The target is a tail protein from a viral metagenome.

Target sequence: MAVTKLAGQGRQNGYNTCVIADEGTTSAAVDTEGYGITGLLIPTIDTANLTFTVSNLSDGTFYTVKDMDGSTFTITAGTGAFAVGSDDLSPLFGYRFIKVVSSATQSTAAVTFTFTLKG

Starting binder sequence: SNSVQVNLGSERRELSMEEFMELLQRIMSAVFRELERRGFDAEDLIQKPSEFDEHGRVTNFFSDTSSGRTITVIVTLDEEGRVVEVEVEIN

Every structure and outcome here is a computational prediction, and none has been tested at the bench.

## Positions 20, 43 and 46

The first mutant changes the binder's F to A at position 20, E to A at 43 and I to Y at 46. F20 rests against target L6 and Y15, E43 against target T26, and I46 against target S58 and F97. Together the mutations make predicted binding far weaker, so the starting design remains the parent. No reliable complex emerges; lost packing or crowding by tyrosine could be responsible.

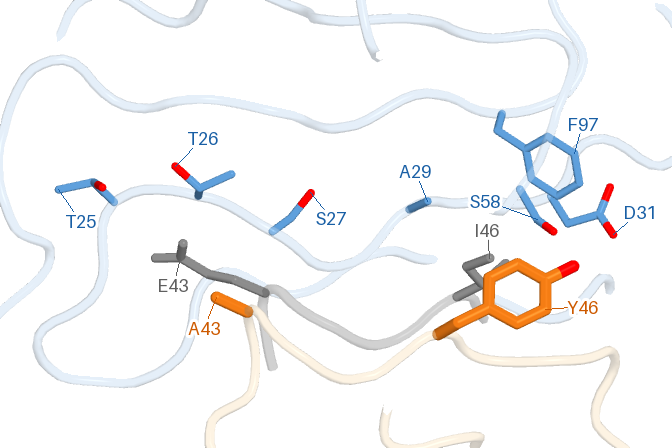
I46Y and E43A, with old side chains gray, new ones orange, and target residues including T26, S58 and F97 blue. The close-ups each come from a single predicted structure, whose polar contacts are dashed; the text goes by what most predictions agree on, which may be fewer bonds.

## Positions 12, 21, 28 and 43

Here we have R to K at position 12, M to R at 21, M to L at 28 and E to R at 43. R12 has no lasting contact, M21 meets target L41 and P43, M28 covers target T17, V19 and T112, and E43 touches target T26. The model suggests that this leaves affinity far lower, and the parent stays. The binder cannot be placed confidently, perhaps because R21 brings charge to a nonpolar patch.

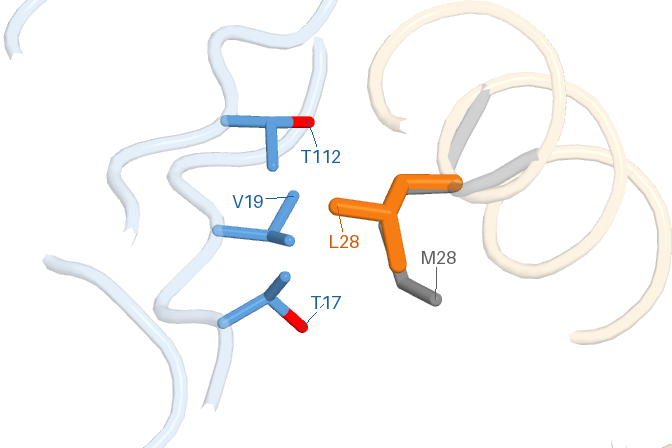
M28L laid onto the parent's pose, beside target T17, V19 and T112.

## Positions 24, 43, 49 and 54

Let's talk about L to V at position 24, E to D at 43, P to V at 49 and E to R at 54. L24 touches target T17 and T114, E43 target T26, and P49 target A2, V3, N16 and E33; E54 has no regular partner. The combination badly hurts predicted binding and is dropped. Its placement is uncertain, though shorter side chains at 24 and 43 might fail to reach the target.

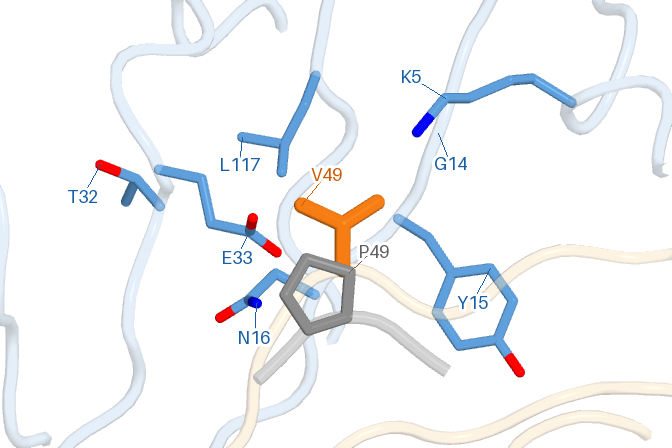
P49V among target Y15, N16 and E33.

## Position 47

This mutant has only Q to V at position 47. Q47 pairs its backbone with target A29 and D31, while its side chain lies against target T17 and hydrogen-bonds to it. The mutation makes modelled binding far weaker and is not kept. No dependable pose remains. Valine suits a strand, so the likely problem is losing glutamine's reach and hydrogen-bonding amide.

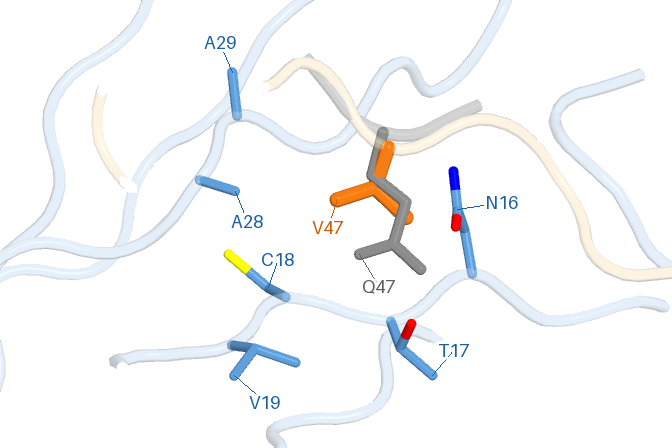
Q47V beside target T17, C18, V19 and A29.

## Position 42

Next is A to K at position 42, where the loop alanine just grazes target A21, S27 and A28. The model suggests that lysine leaves affinity much lower, so alanine stays. There is no trustworthy complex to inspect, but I suspect this spot has little room for a long, charged side chain.

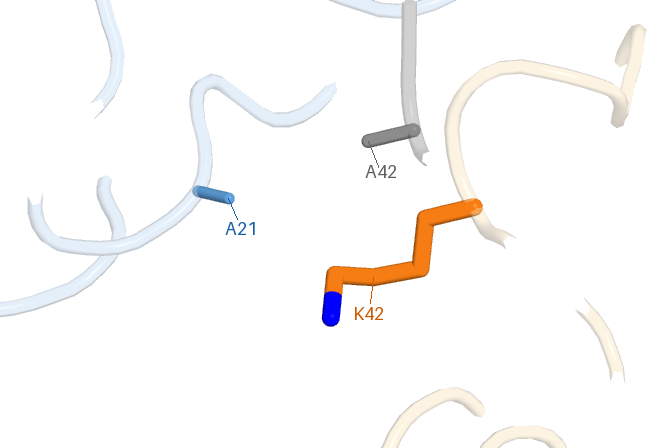
A42K next to target A21.

## Position 5

Consider Q to E at position 5, where glutamine brushes target L6 and Q9. It hardly changes predicted binding, and the parent is retained. E5 makes no lasting contact, and binder L24 slips off target T17. The glutamine probably contributes little.

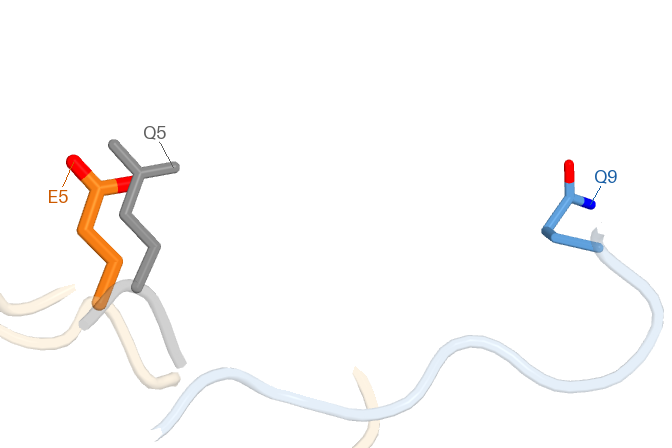
Q5E near target Q9.

## Position 66

S to A at position 66 alters a loop residue with no stable target contact. It makes computed binding essentially no different and is not carried forward. A66 is equally unengaged, while binder Q25 gains packing against target P43 and loses a hydrogen bond to the target's A110 backbone. The serine hydroxyl seems dispensable.

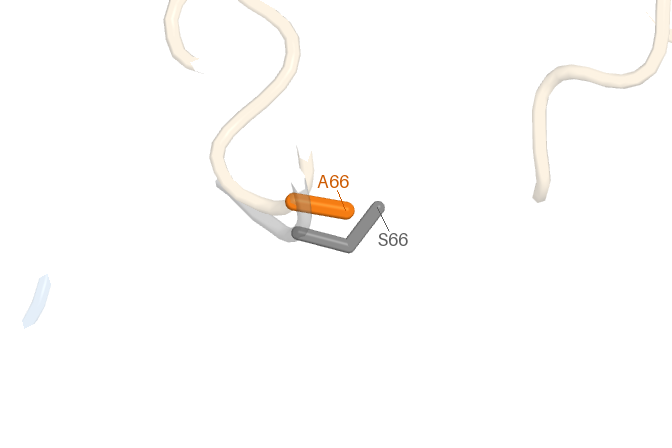
S66A, with no target residue close enough to draw.

## Position 53

D to V at position 53 replaces a strand residue that has no consistent target partner. The model suggests that this leaves affinity lower, so the parent stands. Valine finds no partner either, and the contacts do not explain the loss.

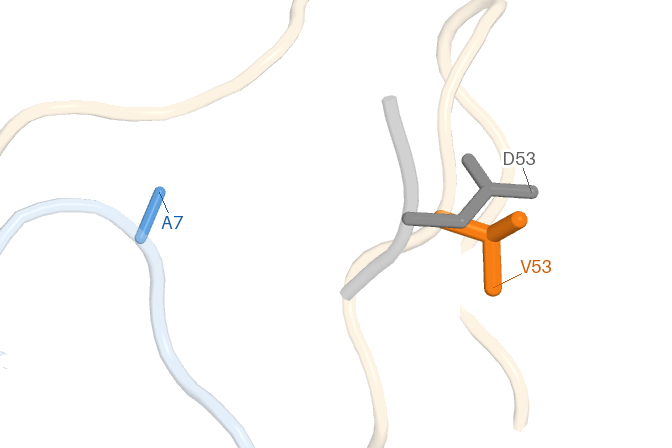
D53V near target A7.

## Arginine at position 48

Let's talk about K to R at position 48. K48 forms salt bridges with target D31 and E33, close to the target's positive R96. The mutation helps predicted binding, and this mutant becomes the parent. R48 keeps only the E33 bridge and no longer sits close to R96, while binder F52 gains a backbone hydrogen bond with target A7. Less repulsion or the added backbone pairing may explain the gain.

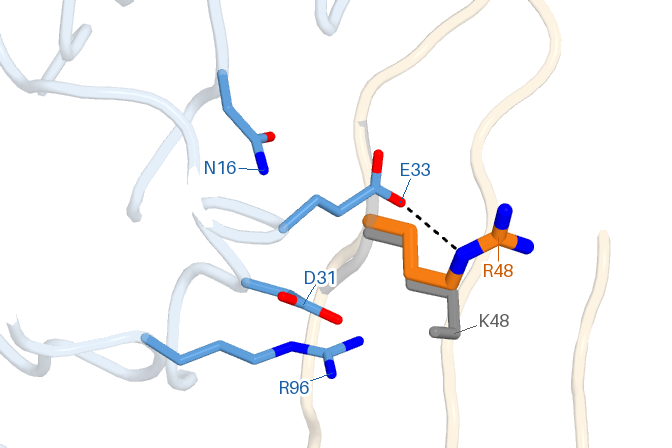
K48R with target N16, D31, E33 and R96.

## Positions 45, 50, 51 and 54

This mutant combines L to I at position 45, S to G at 50, E to D at 51 and E to D at 54. The backbones of L45 and S50 pair with target A29 and K5 respectively; E51 and E54 skim target K5 and A7. The set makes predicted binding far weaker and is discarded. The pose is unresolved, possibly because flexible glycine loosens the pairing strand.

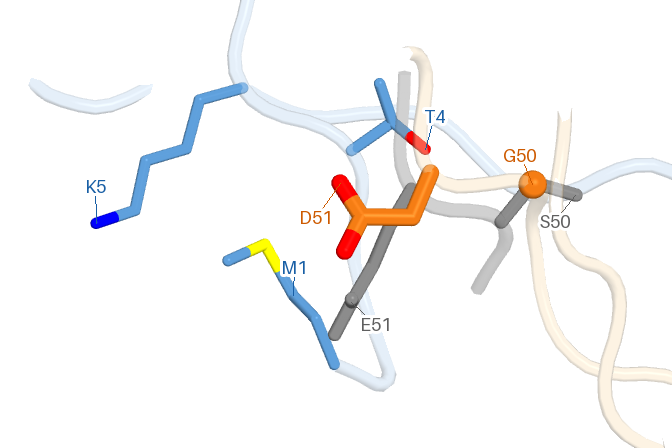
S50G and E51D beside target M1, T4 and K5.

## Positions 20, 47 and 50

Now take F to M at position 20, Q to R at 47 and S to N at 50. F20 leans on target Y15, Q47 hydrogen-bonds to target N16, T17, A29 and D31, and S50 pairs with target K5. The model suggests that affinity ends up far lower, and the parent stays. No convincing complex forms. Losing Q47 is my first suspect, since valine alone there is so costly.

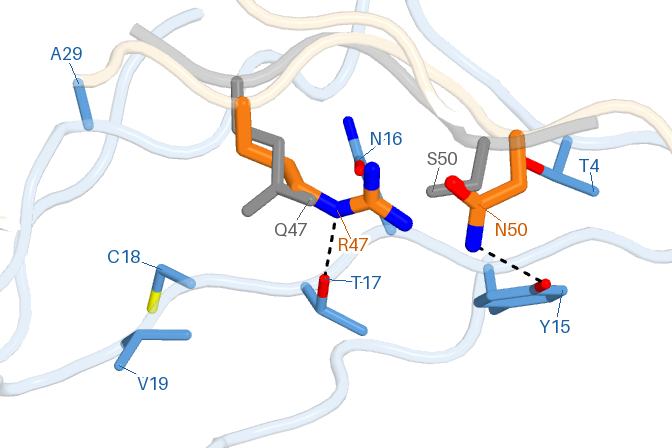
Q47R and S50N with target T4, N16, T17 and A29.

## Positions 12, 48 and 49

Let's look at R to P at position 12, R back to K at 48 and P to R at 49. R12 hydrogen-bonds to the target's G8 backbone, R48 bridges to target E33, and P49 contacts target V3, T4, N16 and E33. The trio helps predicted binding and becomes the parent.

P12 has no stable contact, K48 bridges to target D31 near target R96, and R49 lies against target A2 while its backbone bonds to target E33. Binder Q47 adds packing with target C18 and hydrogen bonds to the backbones of target T17 and V19, though binder F52 loses its pairing with target K5 and A7. A better-seated Q47 may outweigh that loss, but this mutant cannot single out a mutation.

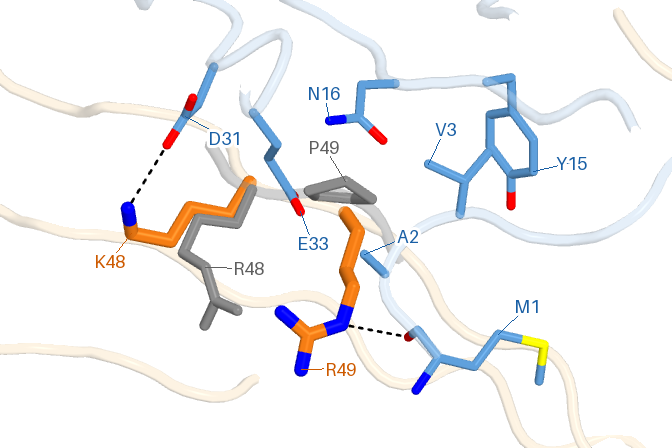
P49R and R48K beside target A2, N16, D31 and E33.

## Positions 5, 36, 82 and 89

The mutations are Q to E at position 5, E to A at 36, R to N at 82 and E to T at 89. Q5 grazes target A7, and the others have no persistent contact. Together they make modelled binding stronger, and all four pass into the new parent. None of the new residues engages the target steadily, although binder Q25 now touches target V111. The contacts offer little explanation beyond that.

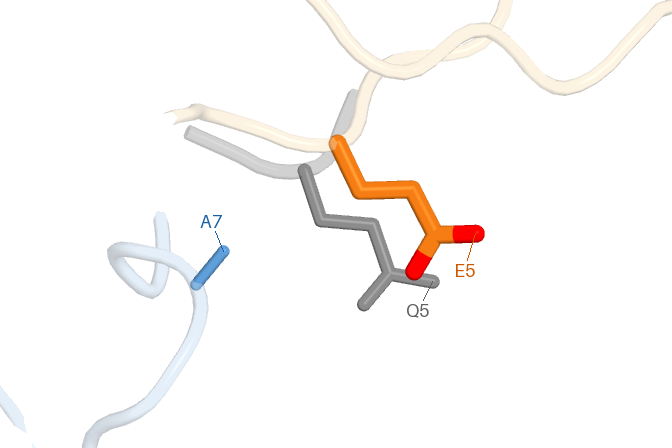
Q5E near target A7.

## Position 49

R to P at position 49 restores the starting residue where arginine rests on target A2. The model suggests that this leaves affinity lower, so arginine stays. Proline meets target N16 and E33, and binder K48 regains its bridge to E33. Elsewhere, binder L24 trades target Y15 for T17, Q25 loses target V111, and I46 loses target D31. This isolates a preference for arginine over proline in this parent, perhaps through how the whole interface settles.

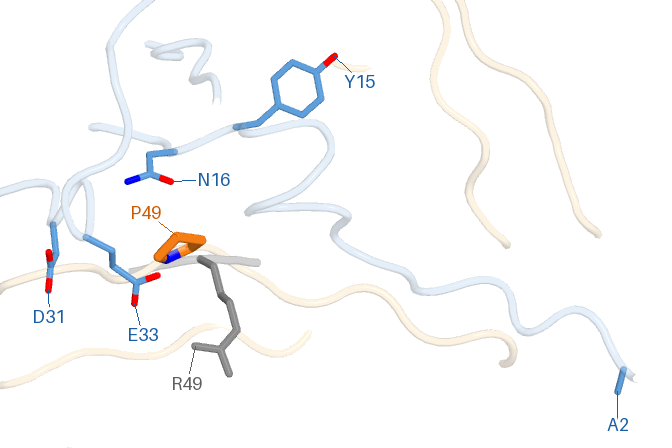
R49P with target A2, N16 and E33.

## Tyrosine at position 48

Let's talk about K to Y at position 48, where lysine bridges to target D31 near target R96. It hurts predicted binding, and lysine is kept. Tyrosine lies against D31 without a salt bridge. Binder S3 and E5 gain backbone bonds to target T4, but Q47 loses its bond to the target's T17 backbone, and Q25 and R49 lose some packing. Since lysine and arginine both reach an acidic partner, positive charge probably matters here.

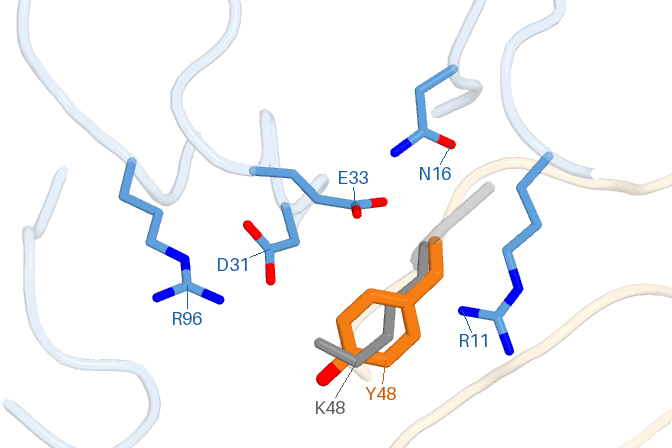
K48Y among target D31, E33 and R96.

## Positions 17, 21, 25 and 52

This mutant carries M to G at position 17, M to D at 21, Q to N at 25 and F to L at 52. M17 skims target L41, M21 covers target L41, I42, P43 and A81, Q25 hydrogen-bonds to target T112, and F52 touches target T4. The changes make predicted binding far weaker and are dropped. Without a reliable pose I can only suggest causes: charge on a nonpolar patch, a shortened amide, or glycine destabilizing the helix.

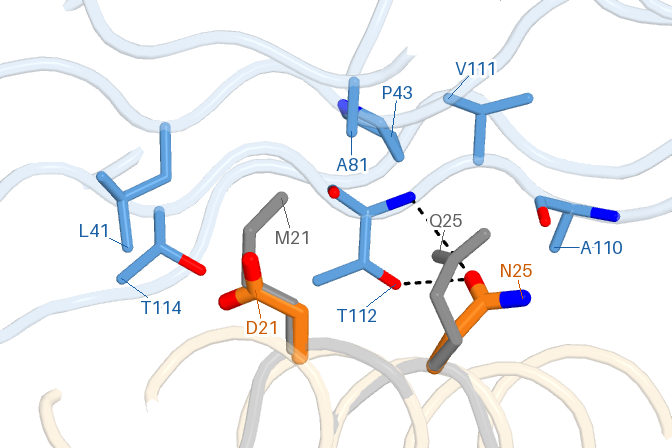
Q25N and M21D facing target L41, P43, A81 and T112.

## Positions 20, 28 and 43

Here the changes are F to M at position 20, M to Y at 28 and E to Y at 43. F20 meets target Y15, M28 target V19 and T112, and E43 target T26 and, through its backbone, target K99. The model suggests that these leave affinity much lower, so the parent holds. The binder finds no well-defined position. A rigid tyrosine may not fit where methionine does, though the other mutations could also contribute.

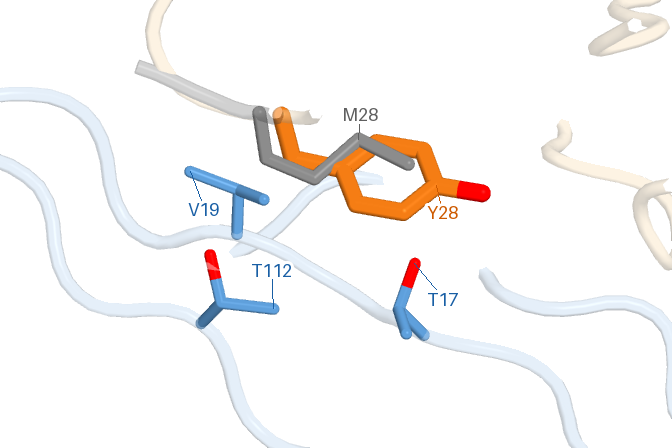
M28Y beside target T17, V19 and T112.

## Positions 32, 42 and 49

Consider F to W at position 32, A to L at 42 and R to M at 49. F32 sits on target V19 and A28, A42 brushes target A21 and A28, and R49 touches target A2. The combination severely hurts predicted binding and is not kept. No pose can be trusted, but enlarging two side chains near target A28 could plausibly cause crowding.

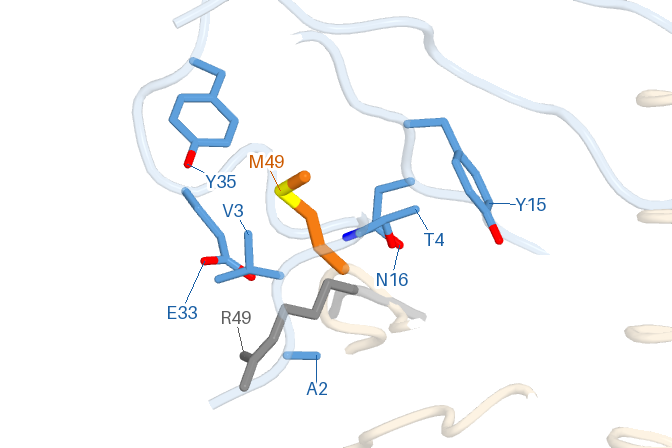
R49M with target A2, V3, N16 and E33.

## The best design

The best design carries Q5E, R12P, E36A, P49R, R82N and E89T. It is predicted to bind far better than the starting design, with a confidently modelled interface.

Its sequence: SNSVEVNLGSEPRELSMEEFMELLQRIMSAVFRELARRGFDAEDLIQKRSEFDEHGRVTNFFSDTSSGRTITVIVTLDEEGNVVEVEVTIN

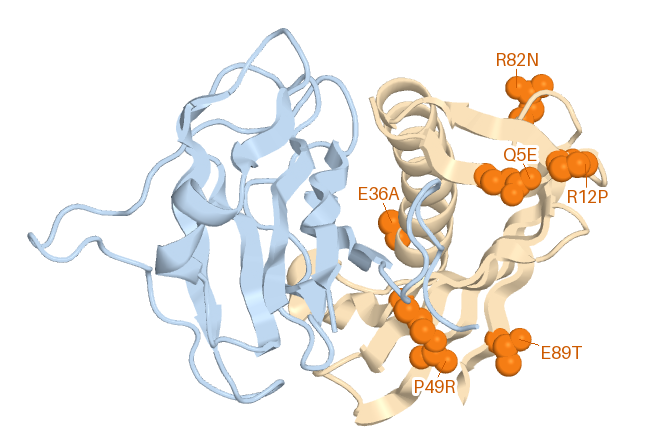
The whole final complex, with the target pale blue, the binder pale orange and side chains that differ from the start as orange spheres.

## What this target wants

The predictions favor a binder strand that pairs with target A29 and D31 through the backbones of positions 45 and 47. The clearest side-chain preference is glutamine at 47, which hydrogen-bonds to target T17 and V19. They also favor a positive residue at 48, within reach of target D31 or E33, and arginine over proline at 49. Binder I46 adds packing against target F97.

Alongside the strand, the favored helix presents hydrophobic side chains: F20 and L24 to target Y15, M21 to the patch around target L41, and M28 and F32 to target V19. Binder Q25 supplies hydrogen bonds to target T112, and E43 ties the following loop to target T26 and K99. These positions change only in groups, so their individual needs are less certain.

The predictions argue for keeping position 42 small, and against valine at 47 or 53 and tyrosine at 48. More tentatively, avoid charge at 21, aromatic bulk at 28 and glycine in the pairing strand.